Target, a DUF1826 domain-containing protein from Oceanospirillaceae: MAAAELVGSNVYVKSHQSEDNHITGDSPEVLTTIYEEPINLVILQRSLPDEVTSYCQKLVDNNPNFNLRSVLNNQTPTQSLTSLLPNLVGQSAFIEDLALLLDMYSCLFDLGEVGLRLQVLDRAMCPRFHTDKLGCRLVSTYYGQGTEWLGNCGVDRSKLGAGNMGLSDDESGLYPHAASIQQASKGDVVLLKGDGWHGNDGLGAVHRSPALTSGEKRVVVTMDFA

Starting nanobody, numbered sequentially rather than by an antibody scheme: QVQLVESGGGLVQAGGSLRLSCAASESISNFHSLGWFRQAPGPEREFVATIRRRNDIKYYRNSVKGRFTISRDNAKNTVYLQMNNMKPEDTAVYYCAATKDRSLFLLLKYRYWGQGTQVTVSS

This is the structural model for those sequences.
């Protein structure tokens, strides 16, 4: 076996930010590291095209309560998306990016269909740190603050849920410092392996929605197994 | 036997442009994905850009996004990489590769490889 073939995966495992259970990289192949057993959270860092950002600003301004939930076929996602989204300047660019994320997720997990949710939010939907019961979720923030998360070295999982004894996340001992909280940036693609992944019970990625201040909005997309 | 043949490599000054071509011996619509990888001096061959059969979806390594464009011409069985605003760090042997597998970006899943073409960017 030639070392180049194994190393040629171009996986960003060498960031060593993953000594816990997470990997961050700036190239799409980093997403495949979600299949490595100790890894439960992967971040693909990226910048959004200006036209996508502009569309999201218009979406927030014109459709502040927008909430889309759909199951999409990976063969014709562009046709499905056009009729589902507000017809605002920049729609084509936004649809291209959303189709890119759908292709990433469906190909990564070999899915014929993807459960899509796209929302404009004015508050945190899931404000407490938790793990998902599902296999693996994709989350990306098109506008506003990204998902907050804790690495294994920064979390005491006994304090999740009922284990917090009624105390808030910052009082329960869930994490030792505010600096333990990590946050994805706008445009980042985040994979969150859940407790429902085979062999991952009790090991899911610990994450929450960011708290939003008065007047603050967030545009977030999630993808799940359909 | 599938053959992929790269052409268009060479020497270019920083800020310049090159266009690589990859001619396939069979219809490129037979592959789920085709793309470009590169190997600089050092141990790792890295992803550069791929284009998917369905919907022409394109993926780029972050360091080349906005500067490089992948495209294909089904009639000519050819995939192209237009490289603009080139930098010394783009210097590498560039390989065309293809896969019939749905897996995203796994180098081991790219079964068909060209011989490579040298690209050198002088400062």

All structures and effects on binding were predicted computationally, and none was measured.

## Step 1: H32G and Y59R

Together, H32G and Y59R made the modelled interaction far weaker than that of the starting nanobody, which remained the reference. In CDR2, Y59 had packed against target L100, D103 and M104 and hydrogen-bonded to D103 and the M104 backbone, whereas H32 in CDR1 had no consistent contact. The variant could not be placed reliably, possibly because flexible, charged arginine is a poor replacement for a ring on this partly nonpolar surface.

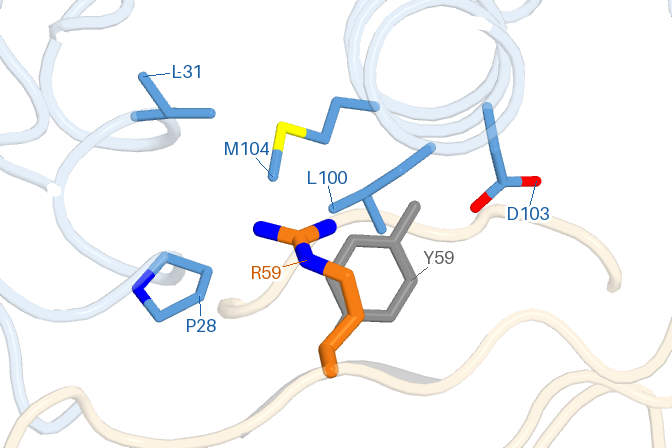
Y59R laid onto the earlier pose, with the old side chain in gray, the new one in orange and target residues, including L100, D103 and M104, in blue. These views use one predicted model apiece and draw its polar contacts as dashes; some don't hold up in repeat predictions, and the text doesn't count them.

## Step 2: F105Y and L107P

The CDR3 pair F105Y and L107P ranked far worse than the reference. Binder F105 had rested on target P28 and E29, and binder L107 had grazed target G8. No dependable binding geometry emerged for the variant. Either the added hydroxyl or proline's restriction of the loop could have been responsible.

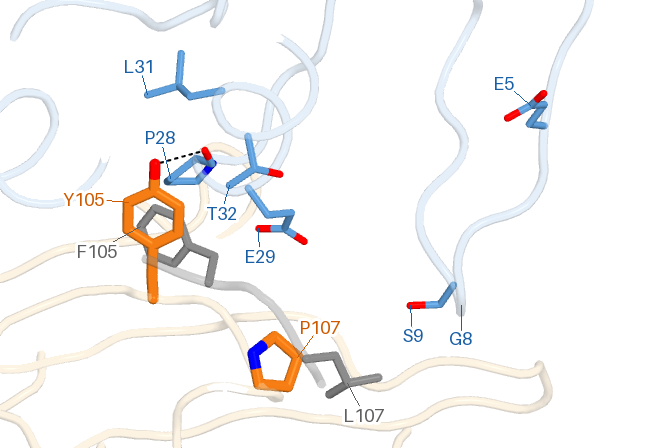
F105Y and L107P with target G8, P28 and E29.

## Step 3: L104P

Predicted affinity was higher with L104P, and this variant became the reference. Proline packed against target C107, as leucine had, while the nanobody shifted and its R52 added packing against target D103. Proline may have stiffened CDR3 in a shape suited to the site.

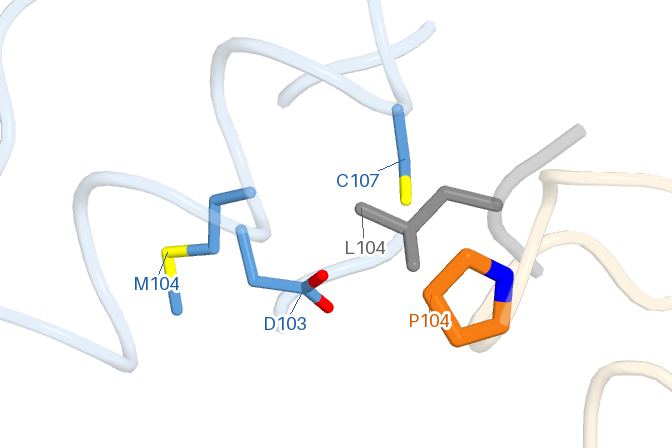
L104P beside target D103, M104 and C107.

## Step 4: Y59S and L108I

Combining Y59S with L108I was predicted to be severely damaging. Binder L108 had no regular partner, but Y59 had covered target P28, L100, D103 and M104. The variant's placement was uncertain. Serine retains a hydroxyl but is probably too short to reproduce tyrosine's packing and hydrogen bonds.

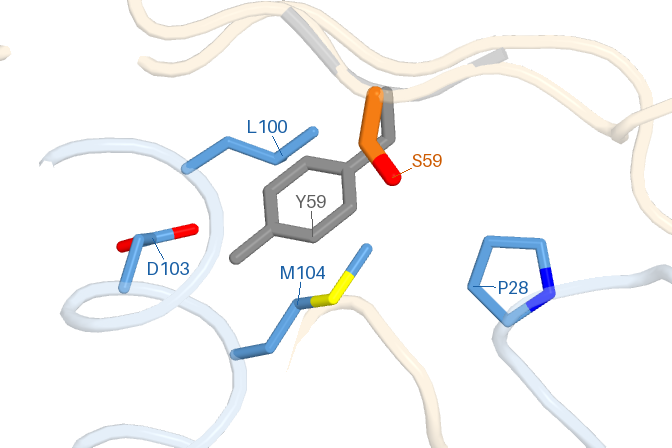
Y59S with target P28, L100, D103 and M104.

## Step 5: L106S and L108S

With L106S and L108S in CDR3, the modelled interaction became much stronger, and both were carried forward. Local contacts did not explain this: before and after, binder position 106 only brushed target T32 and position 108 had no lasting contact. Elsewhere, framework R61 gained a salt bridge to target D26 and packing against S27, binder R102 gained packing against target S106, and binder R52 lost its packing against target D103. The smaller, polar residues may have let the loop settle differently.

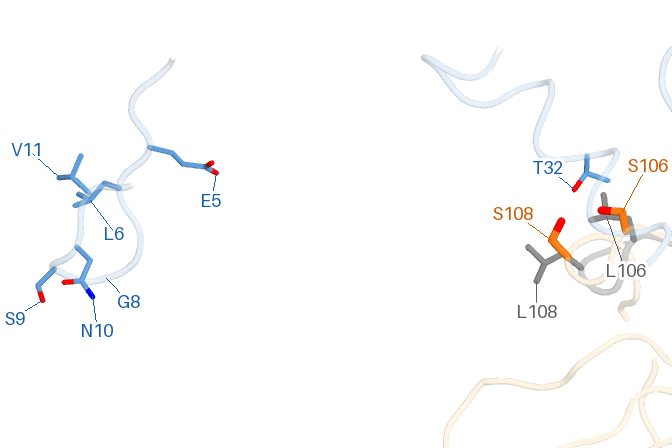
L106S and L108S with target T32 and N-terminal residues including G8 and S9.

## Step 6: R54K and Y59R

The CDR2 substitutions R54K and Y59R sharply lowered predicted affinity. Binder R54 had only skimmed target Q75, whereas Y59 had been packed and hydrogen-bonded against target D103 and M104. As in step 1, no reliable complex was obtained, casting suspicion on the shared Y59R.

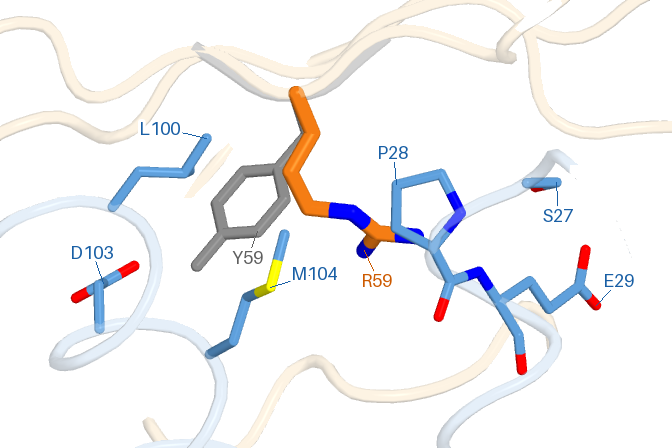
Y59R overlaid on the earlier pose, with target P28, L100, D103 and M104.

## Step 7: F105N

On its own, F105N ranked far worse. In the reference, the phenylalanine lay against target P28, E29, L31, T32, M104 and L108, a largely hydrophobic helical patch. Asparagine kept only the T32 packing and added a hydrogen bond to the target C107 backbone. The nanobody moved, breaking the bonds from framework R61 and N62 to target D26. New contacts from binder R54 to target N74 and D103 apparently could not make up for these losses.

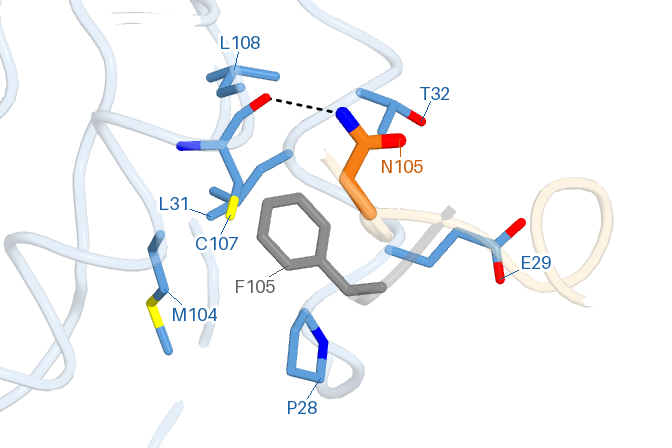
F105N among target P28, T32, M104, C107 and L108.

## Step 8: R52K and F105L

The modelled interaction weakened greatly with R52K and F105L. In CDR2, lysine preserved the salt bridge to target D103, but binder L105 reached only target P28 and L108. Binder R102 also lost its contacts with target S106 and C107. Leucine may have been too small for the patch, although the two substitutions were not separated.

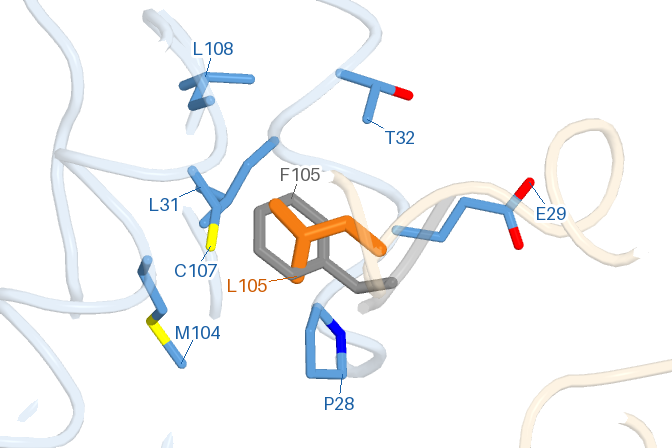
F105L with target P28, L31, M104 and L108.

## Step 9: H32L and F105H

H32L with F105H was predicted to be highly damaging. Binder position 32 lost a marginal contact with target C107, and H105 packed against only target P28 and E29. The nanobody shifted and its framework bonds to target D26 broke, as in step 7. A smaller, more polar ring seemed a poor match for the patch.

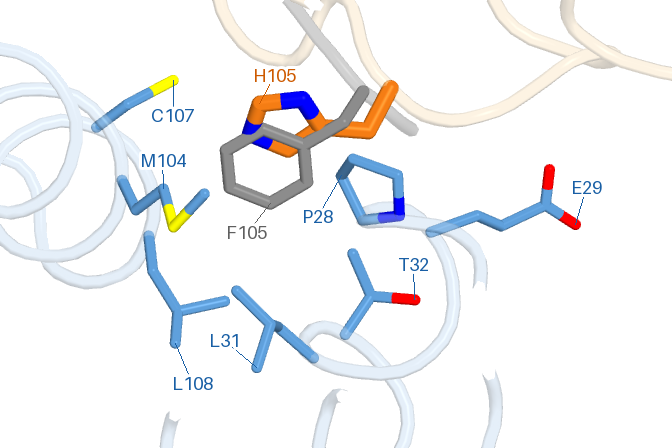
F105H with target P28, E29, M104 and L108.

## Step 10: R52H and R102T

Predicted affinity was far lower after R52H and R102T. Binder R52 had formed a salt bridge with target D103, while R102 in CDR3 had formed one with target D110 and hydrogen-bonded to target S106 and the L111 backbone. The variant had no well-defined bound position, plausibly because neither replacement offered arginine's reach or full positive charge.

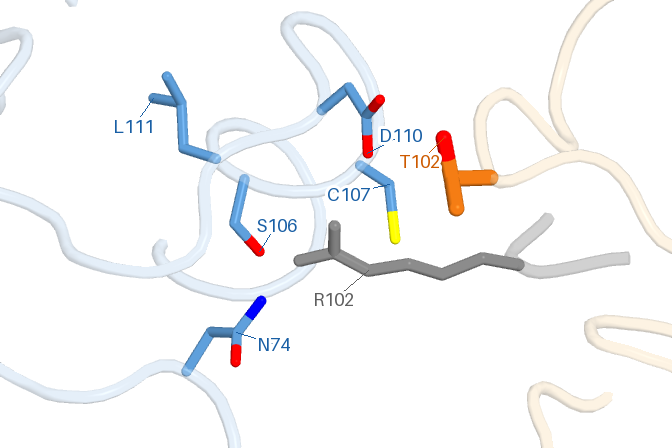
R102T with target S106, C107, D110 and L111.

## Step 11: F105W and L107D

The variant carrying F105W and L107D ranked much worse. Tryptophan kept much of the patch and reached target C107, but lost target L31 and L108, and aspartate gave up a faint contact with target E29. The nanobody again shifted and lost its bonds to target D26, although binder N55 gained hydrogen bonds to the target N74 and Q75 backbones. Excess bulk, a negative charge near target E29, or both may have been the cause.

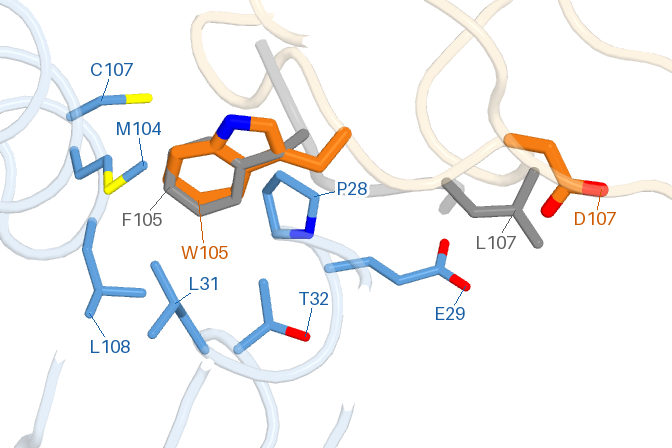
F105W and L107D with target E29, L31, C107 and L108.

## Step 12: H32D and L107I

H32D and L107I were jointly predicted to be advantageous and entered the reference. Binder position 32 lost its slight contact with target C107, and isoleucine grazed target E29 as leucine had. Binder R102 gained a hydrogen bond to the target S106 backbone, but contacts at the substituted positions offered no explanation.

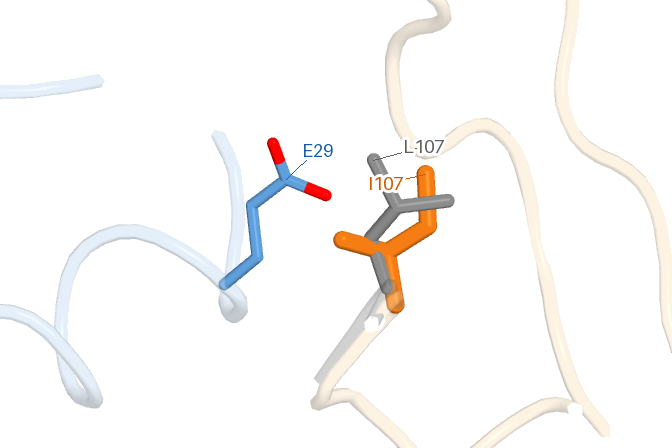
L107I beside target E29.

## Step 13: N55A and Y59D

Introducing N55A and Y59D into CDR2 left the modelled interaction far weaker. Binder N55 had no stable contact to lose, and the variant could not be positioned with confidence. Y59D was the likelier cause, since it removed the ring and would put a negative charge next to target D103.

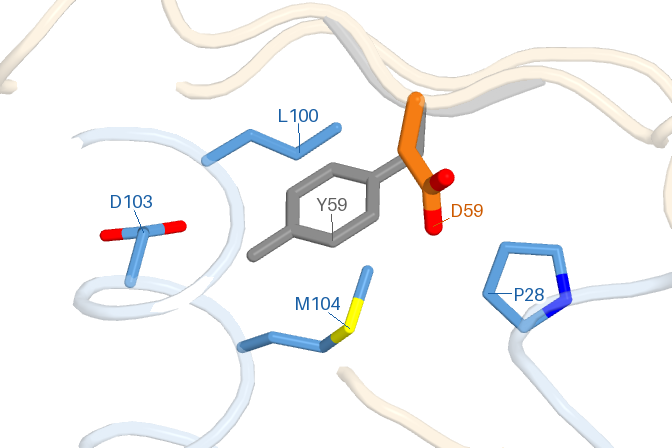
Y59D superimposed on the earlier pose, with target P28, L100, D103 and M104.

## Step 14: N55K and I57G

N55K combined with I57G lowered predicted affinity. Lysine gained a hydrogen bond to the target N74 backbone and packed against target P77, but glycine lost isoleucine's contacts with target L100 and D103. The missing packing, or greater CDR2 flexibility, may have outweighed the gains.

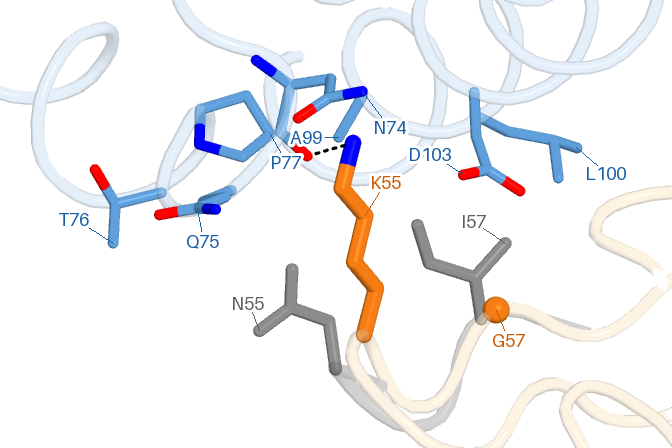
N55K and I57G with target N74, P77, L100 and D103.

## Step 15: F105S and S106G

F105S with S106G ranked far below the reference. Binder S105 traded the packing across the hydrophobic patch for a hydrogen bond to the target E29 backbone, while position 106 remained peripheral. The nanobody moved, and its R61 separated from target D26 and S27. As with asparagine, a polar bond appeared to be no substitute for filling the patch.

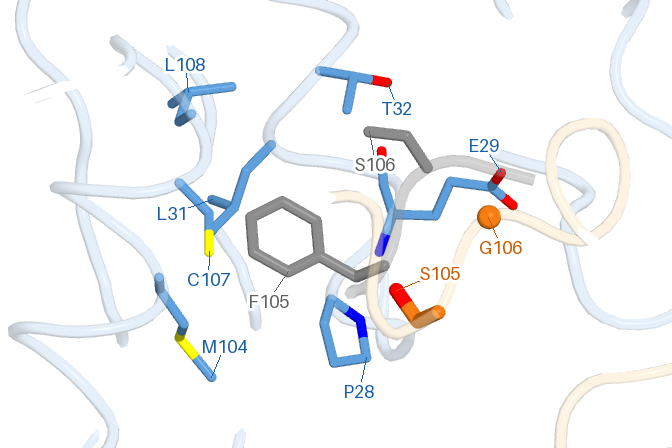
F105S and S106G with target P28, E29, T32 and M104.

## Step 16: R54K

R54K alone was predicted to be tolerated, ranking about level with the reference, and was not retained. Lysine kept arginine's hydrogen bond to the target N74 backbone, although binder I57 lost contact with target L100. This supported Y59R as the main cause of the result in step 6.

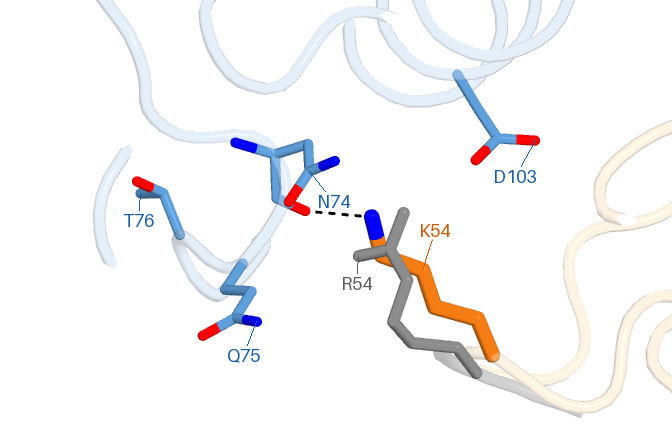
R54K with target N74, Q75 and D103.

## Step 17: I57Y

Predicted affinity was essentially unchanged by I57Y, so the reference was kept. Tyrosine maintained packing against target L100 and D103 and extended it to A99, while binder R102 lost its hydrogen bond to the target S106 backbone. The position seemed to have room for a larger side chain without benefiting from it.

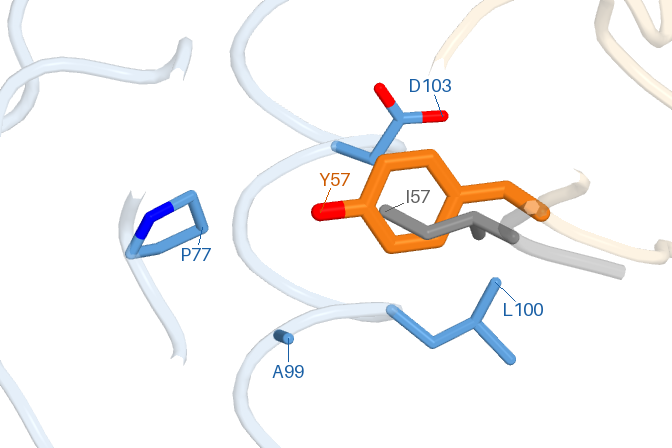
I57Y with target A99, L100 and D103.

## Final design and predicted preferences

The best design came from step 12. It carried H32D, L104P, L106S, L107I and L108S, ranked far better than the start and had a confidently predicted interface.

Final sequence: QVQLVESGGGLVQAGGSLRLSCAASESISNFDSLGWFRQAPGPEREFVATIRRRNDIKYYRNSVKGRFTISRDNAKNTVYLQMNNMKPEDTAVYYCAATKDRSPFSISKYRYWGQGTQVTVSS

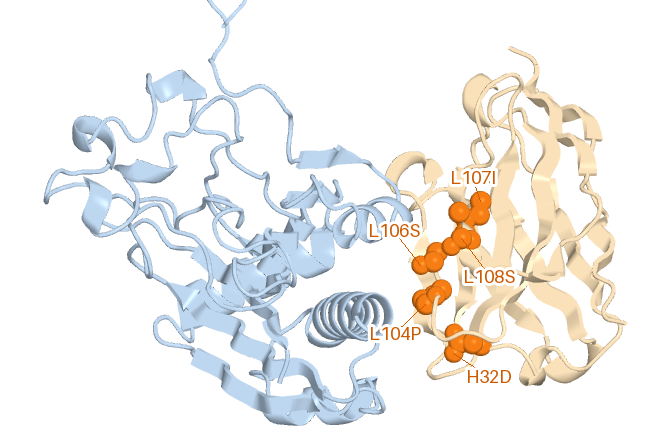
The final complex, with the target in pale blue, the nanobody in pale orange and side chains differing from the start as orange spheres.

The predictions favored two aromatic anchors on the binder: Y59, packing and hydrogen-bonding around target D103 and M104, and F105, filling the patch lined by target P28, L31, M104 and L108. Every variant that replaced either ranked far worse, although only F105N was tested alone. Around these anchors, binder arginines 52, 61 and 102 paired with target D103, D26 and D110, respectively, and framework F47 and N62 contacted the target's D26 to E29 segment.

Binder position 54 accepted arginine or lysine, and position 57 isoleucine or tyrosine. The predicted gains came mainly from changes around F105: proline at 104, serines at 106 and 108 as a pair, and isoleucine at 107 together with aspartate at 32. The predictions thus favored tuning these supporting positions, while avoiding changes to the size or polarity of the anchors, joint loss of R52 and R102, and probably glycine at 57.